Biochemist: Which surface of the target does this minibinder cover?

Structural biologist: A largely helical face and neighbouring loops, rich in lysine and arginine, with some exposed hydrophobic side chains. The target is a NADAR domain-containing protein from Bipolaris. All structures and effects on binding here are computed, not measured.

Biochemist: The target sequence is: MYHAPFVVENVEYKTTEHFFQAAKARHFKDNDTLRKIIDCDDPVKVKFLGKQVKHFDRKEWDVLKEETMKIGNAHKYQNPALQEKLLATGNRHLAECVPRDCFWGIGIGKAKAELNNGNYPGKNIMGHILEEVRQHFQDKIEHDQARKQVLGG

The starting binder, our first baseline, is: MDIKEILREKFEDLLKDPALKGYRLAEVFFFDDEIYVELPRKNGSDPEDSITIRIDLDDTPEISVFGAEDSPEYRAILEKTGEIFAEVVKIARQ

Predicted structure:
Amino acid sequence: MYHAPFVVENVEYKTTEHFFQAAKARHFKDNDTLRKIIDCDDPVKVKFLGKQVKHFDRKEWDVLKEETMKIGNAHKYQNPALQEKLLATGNRHLAECVPRDCFWGIGIGKAKAELNNGNYPGKNIMGHILEEVRQHFQDKIEHDQARKQVLGG
Amino acid sequence: MDIKEILREKFEDLLKDPALKGYRLAEVFFFDDEIYVELPRKNGSDPEDSITIRIDLDDTPEISVFGAEDSPEYRAILEKTGEIFAEVVKIARQ
Repeated sequence: MYHAPFVVENVEYKTTEHFFQAAKARHFKDNDTLRKIIDCDDPVKVKFLGKQVKHFDRKEWDVLKEETMKIGNAHKYQNPALQEKLLATGNRHLAECVPRDCFWGIGIGKAKAELNNGNYPGKNIMGHILEEVRQHFQDKIEHDQARKQVLGG
Repeated sequence: MDIKEILREKFEDLLKDPALKGYRLAEVFFFDDEIYVELPRKNGSDPEDSITIRIDLDDTPEISVFGAEDSPEYRAILEKTGEIFAEVVKIARQ
């Protein structure tokens, strides 16, 4: 299985789940849990470590969680192979097909979504974040191309 | 009967409590001496809405409950999980 870790502000994260839960632990100043998250190899365990963050306030985290996930994915997709795959989706709607996750995902699996003509119950916030990250890189490419035409390179 | 099946039966029985009717049992995970029981909400929700129970079976066994701390669900879980924990520790020492 391909592993594509990424760096945010000089810290390496094995997956976006590691970054998300580490950002939670860091925000609520739980350094012991932060260390456990960064040292853990299993993203499933990392999710559970994030549930154990001390001084967690759900209302405060709800304000931050979407931008936190966006930051993590923006850095993950600086990987050229992953960025190429993201950009290859063009302007298509992106759906995170995770059964029973109605916030980040569409709440149903890919096969069931296809049978429902693309209708789904979840908010698909992850899909929207990835579309924003895709647009960010598209805009950067267009800007770099325009700069090269003006400046000769 | 293994400890994972025992836990599933105990937590399925716990979920018969009317205070917990909005929750379901998703999975029981094992990581060395730690056991995690995940109780998400039935109606497709934010993963942060789930209740997570950690059971440690090391030399000083303990149980912890995460999520829904200000609710009657939390109290019901604490009461029932304490009973489940005592049984699980007893079985694990056989």

What does F31H+R54H do to the binder?

Structural biologist: Phe31, in its first strand, lies against the target's Val44, Lys45 and Phe48, while Arg54, in the third, hydrogen-bonds to the target's Gln52. The modelled interaction gets weaker. His31 finds no lasting contact and His54 only grazes Gln52. Lost packing and lost reach could both contribute.

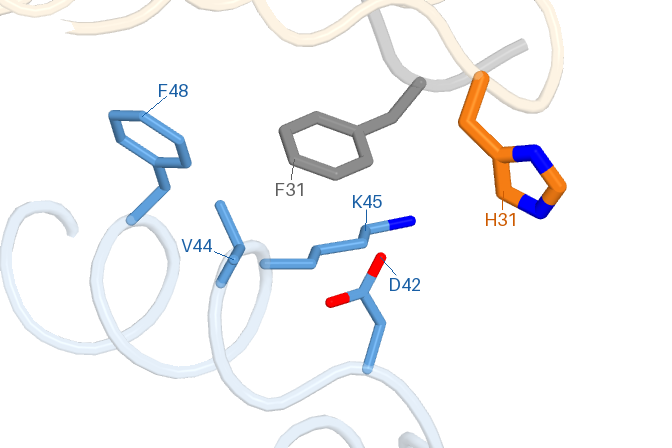
F31H near target Asp42, Val44, Lys45 and Phe48, with the old side chain gray, the new one orange and target residues blue. In every panel, a dashed line is a polar contact in that particular model; the text counts only contacts that most of the models share.

Biochemist: And P40V?

Structural biologist: Pro40, in the second strand, has no steady contact with the target. The modelled interaction gets stronger, so this mutant becomes the baseline. Val40 has none either, though binder Glu48 now rests against target Trp61. Valine suits strands better than proline, so the benefit may be indirect.

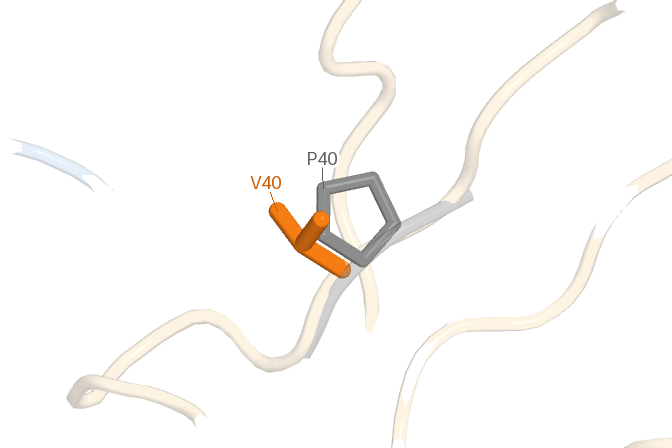
P40V, with no target residue near enough to draw.

Biochemist: What about R24K+D46S?

Structural biologist: Arg24, in the first strand, just brushes the target's Arg100. Asp46, in a loop, forms salt bridges with target Arg58 and Lys65 and packs against Phe103, near the like-charged Asp62. The modelled interaction gets much weaker, with no reliable placement of the binder. I suspect the missing salt bridges, but this pair cannot separate the substitutions.

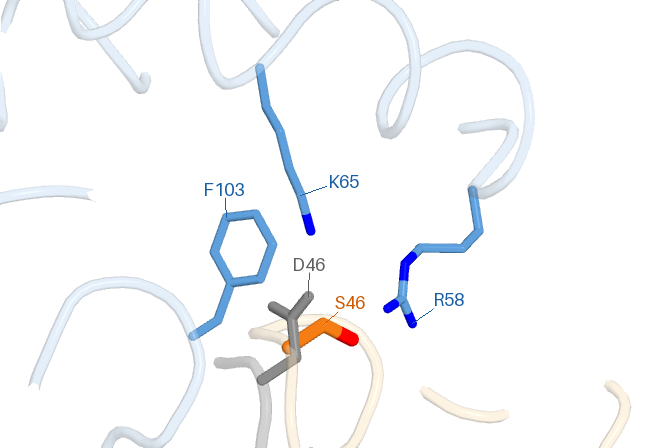
D46S laid onto the baseline pose, with target Arg58, Lys65 and Phe103.

Biochemist: What happens with K90R?

Structural biologist: Lys90 sits in the binder's second helix, without a persistent target contact. The modelled interaction is essentially unchanged, and the baseline stays. Arginine keeps the charge and likewise makes no lasting contact.

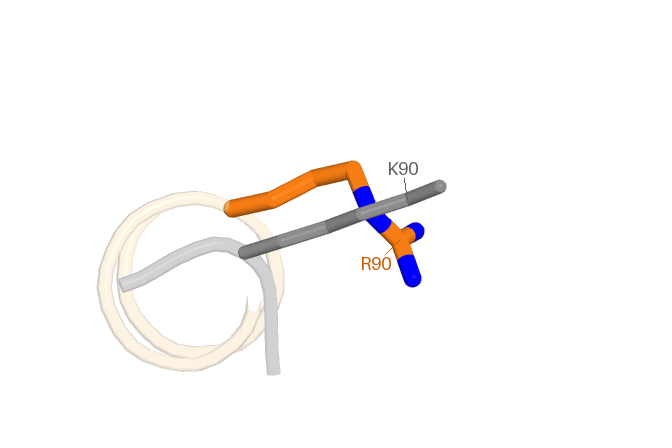
K90R, with no target residue close enough to show.

Biochemist: How does T52S fare?

Structural biologist: Thr52, in the third strand, leans on the target's Phe48. This mutant's modelled interaction is weaker. Ser52 touches target Lys51 instead, and binder Phe31 loses target Val44. Threonine's methyl group probably helps cover the aromatic ring.

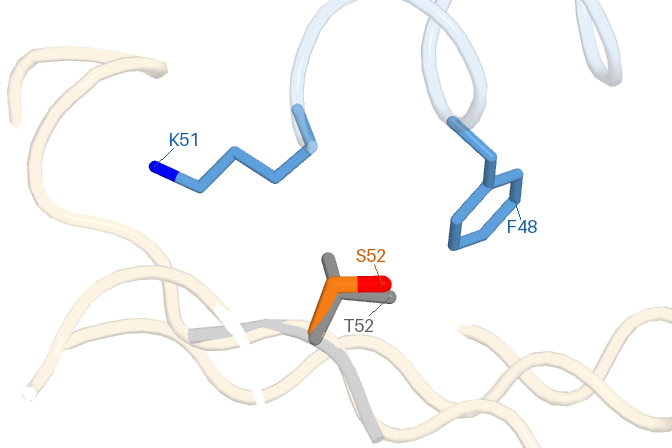
T52S beside target Phe48 and Lys51.

Biochemist: And E48Q?

Structural biologist: The binder's loop residue Glu48 forms a salt bridge with target Lys24, makes a backbone hydrogen bond with Arg58, and lies against Arg58 and Trp61. The modelled interaction weakens sharply. The binder shifts, with Gln48 hydrogen-bonding to target Lys24 and, through the backbone, Lys51, and packing against Phe56 and Arg58. Glutamine is nearly the same shape, so the charge appears to matter.

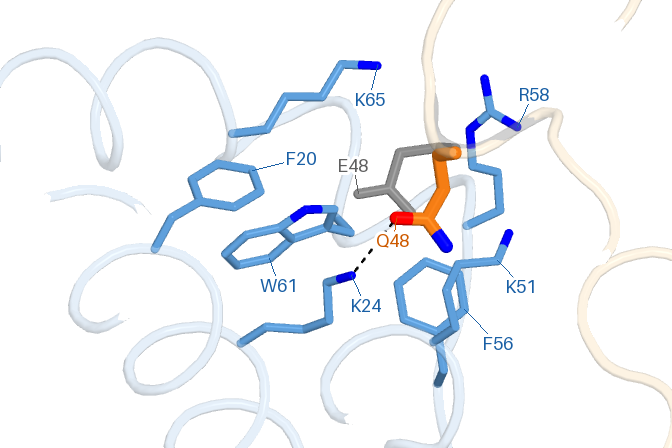
E48Q among target residues including Lys24, Lys51, Phe56, Arg58 and Trp61.

Biochemist: What comes of A26S+Y36S?

Structural biologist: Ala26, in the first strand, grazes target Arg100. Tyr36, in the second, covers target Lys45 and Phe48 and hydrogen-bonds to Gln52. Together they give a weaker modelled interaction. Ser26 has no steady contact, and Ser36 keeps only Phe48. Serine lacks tyrosine's ring and reach, a plausible cause, though position 26 may contribute.

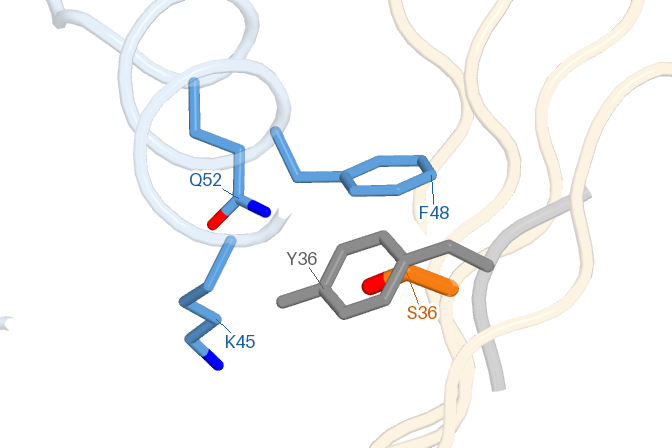
Y36S with target Lys45, Phe48 and Gln52.

Biochemist: What about D46S alone?

Structural biologist: Again, Asp46 pairs with the target's Arg58 and Lys65 and touches Phe103. The modelled interaction gets far weaker, and no dependable pose emerges. So this substitution is damaging enough without R24K. Two positive partners apparently outweigh any repulsion from target Asp62.

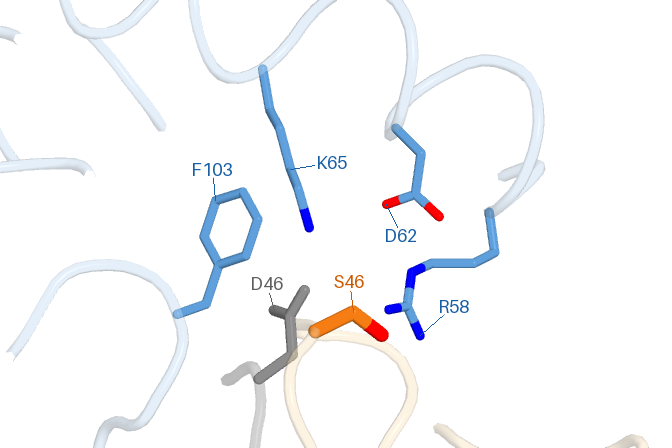
D46S placed on the baseline pose, with target Arg58, Asp62, Lys65 and Phe103.

Biochemist: And A26W+P47Y?

Structural biologist: Ala26 is barely in reach of target Arg100, and Pro47, in the loop, nestles against target Asp101 and Trp104. Here the modelled interaction is much weaker, leaving the binder's position uncertain. Either large ring might crowd the interface, and losing proline might loosen the loop.

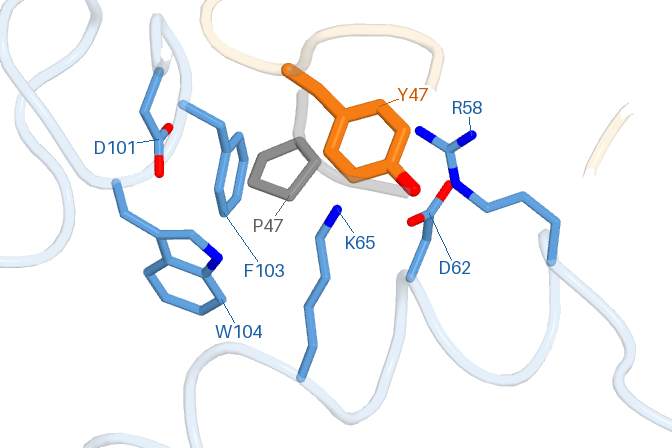
P47Y overlaid on the baseline pose, with target residues including Asp101, Phe103 and Trp104.

Biochemist: What does S50T do?

Structural biologist: Ser50, in the same loop, hydrogen-bonds to target Lys51 through both backbone and side chain. The modelled interaction gets far weaker, with no trustworthy pose to inspect. Threonine keeps the hydroxyl, so perhaps its extra methyl crowds the site or distorts the loop.

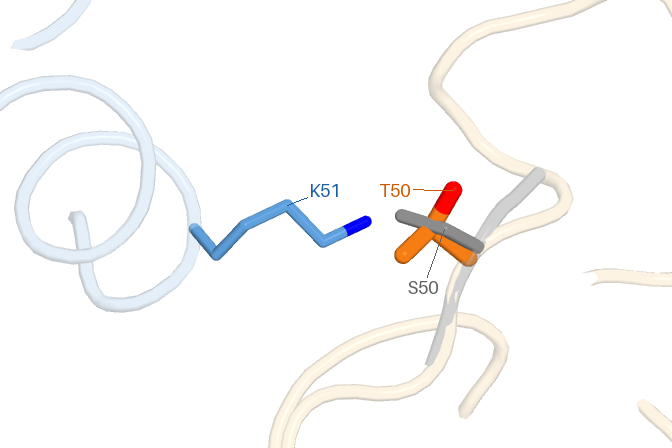
S50T laid onto the baseline pose beside target Lys51.

Biochemist: And E38A?

Structural biologist: Glu38, in the second strand, forms salt bridges with target Lys47 and Arg100 and lies against Phe48. A large weakening of the modelled interaction follows, and the binder cannot be placed with confidence. Alanine removes both charge and reach, probably costing an anchor between two positive side chains.

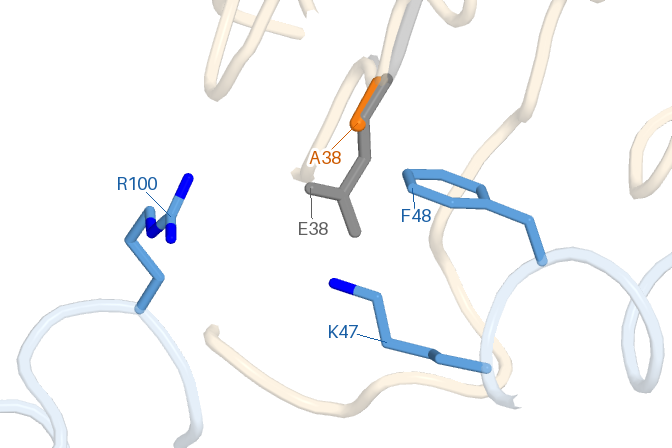
E38A set on the baseline pose, with target Lys47, Phe48 and Arg100.

Biochemist: How about R24E+T52V?

Structural biologist: Arg24 skims the target's Arg100, and Thr52 rests on its Phe48. The modelled interaction gets stronger, and both substitutions join the baseline. Glu24 forms a salt bridge with Arg100, while Val52 packs against Phe48 and target Lys51. Turning like charges into opposite ones may help, as may replacing a hydroxyl with a methyl beside the ring, but neither is tested alone.

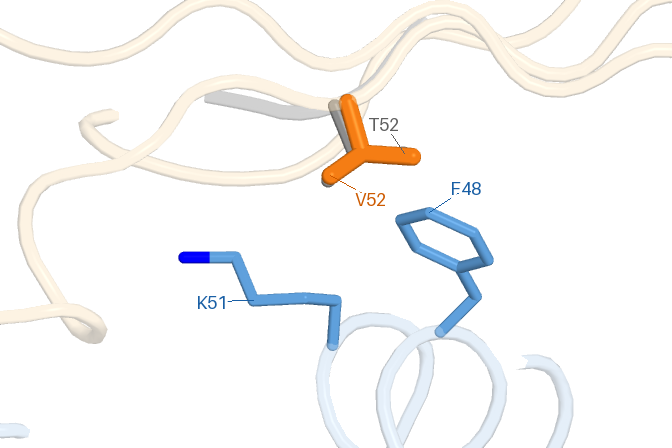
T52V with target Phe48 and Lys51.

Biochemist: What happens with F29L+Q94L?

Structural biologist: Phe29, in the first strand, contacts target Val44 and Phe48, while Gln94, at the binder's C terminus, has no steady partner. The modelled interaction stays about the same, so neither is kept. Leu29 retains Phe48 but loses Val44, and Leu94 makes no lasting contact. A smaller hydrophobic side chain seems adequate at 29.

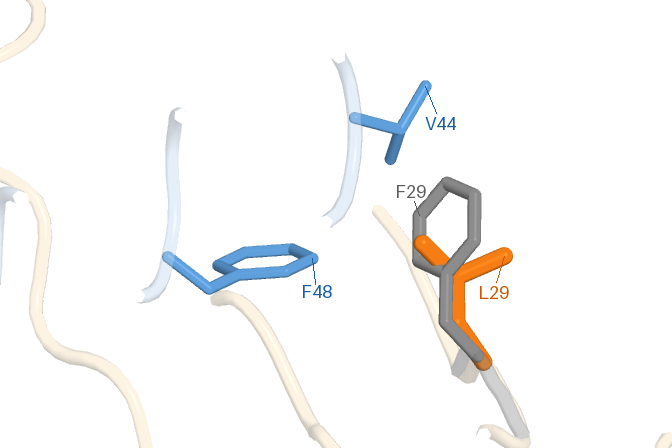
F29L near target Val44 and Phe48.

Biochemist: And E48W?

Structural biologist: In this baseline, Glu48 pairs with target Lys24, makes a backbone hydrogen bond with Lys51, and packs against Arg58 and Trp61. The modelled interaction becomes much weaker. Trp48 lies on target Phe56 and Arg58 without the salt bridge, and binder Ser45, Asp46 and Pro47 lose their respective contacts with target Cys102, Phe103 and Trp104. As with glutamine, the charge is gone, and the bulk probably also displaces the loop.

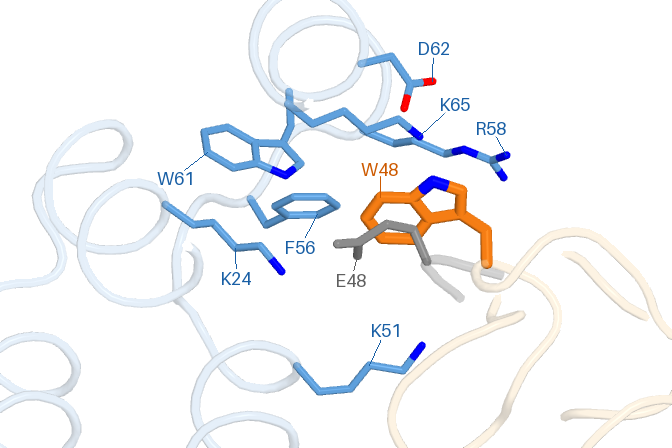
E48W among target residues including Lys24, Lys51, Phe56, Arg58 and Trp61.

Biochemist: What about F31H+E34D?

Structural biologist: Phe31 covers target Val44, Lys45 and Phe48, and Glu34, in the second strand, forms a salt bridge with that lysine. The modelled interaction gets far weaker. His31 keeps only Lys45, Asp34 has no steady partner, and binder Tyr36 and Ser50 each lose a hydrogen bond. Aspartate may be too short and histidine too polar. Both mutants containing F31H are predicted weaker, but neither isolates it.

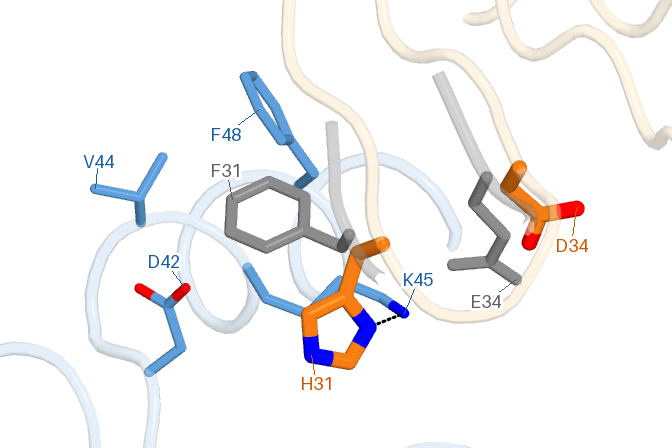
F31H+E34D with target Asp42, Val44, Lys45 and Phe48.

Biochemist: Which design comes out best overall?

Structural biologist: The one carrying R24E+P40V+T52V. Its modelled interaction is stronger than the starting binder's, with a confidently predicted interface in which Val40 now touches target Arg100.

Its sequence is: MDIKEILREKFEDLLKDPALKGYELAEVFFFDDEIYVELVRKNGSDPEDSIVIRIDLDDTPEISVFGAEDSPEYRAILEKTGEIFAEVVKIARQ

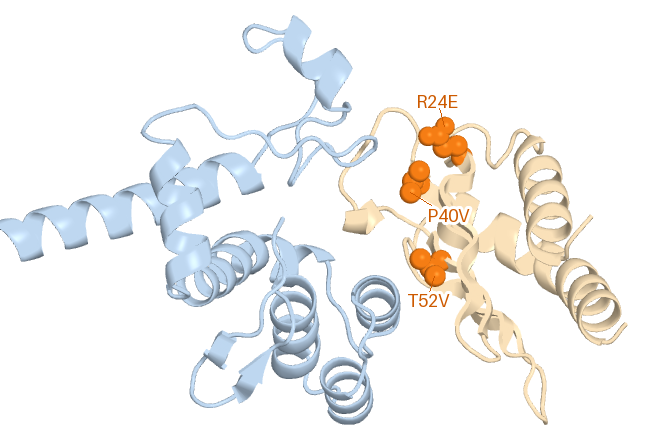
The final complex, with the target pale blue, the binder pale orange and side chains that differ from the start as orange spheres.

Biochemist: So what does this target want from a binder?

Structural biologist: The predictions favor acidic side chains facing its positive ones: binder Asp46 against target Arg58 and Lys65, Glu48 against Lys24, and Glu38 against Lys47. Binder Glu34 against target Lys45 and Glu24 against Arg100 fit that pattern, on less direct evidence.

They also favor hydrophobic cover around target Val44 and Phe48, supplied by binder Phe31, Tyr36, Val52 and either phenylalanine or leucine at 29. In the binder, they prefer valine to proline at 40, and a loop that keeps serine at 50 and probably proline at 47. What they suggest avoiding is neutralizing the acidic anchors, adding bulk to that loop, or putting smaller polar residues over the hydrophobic patch.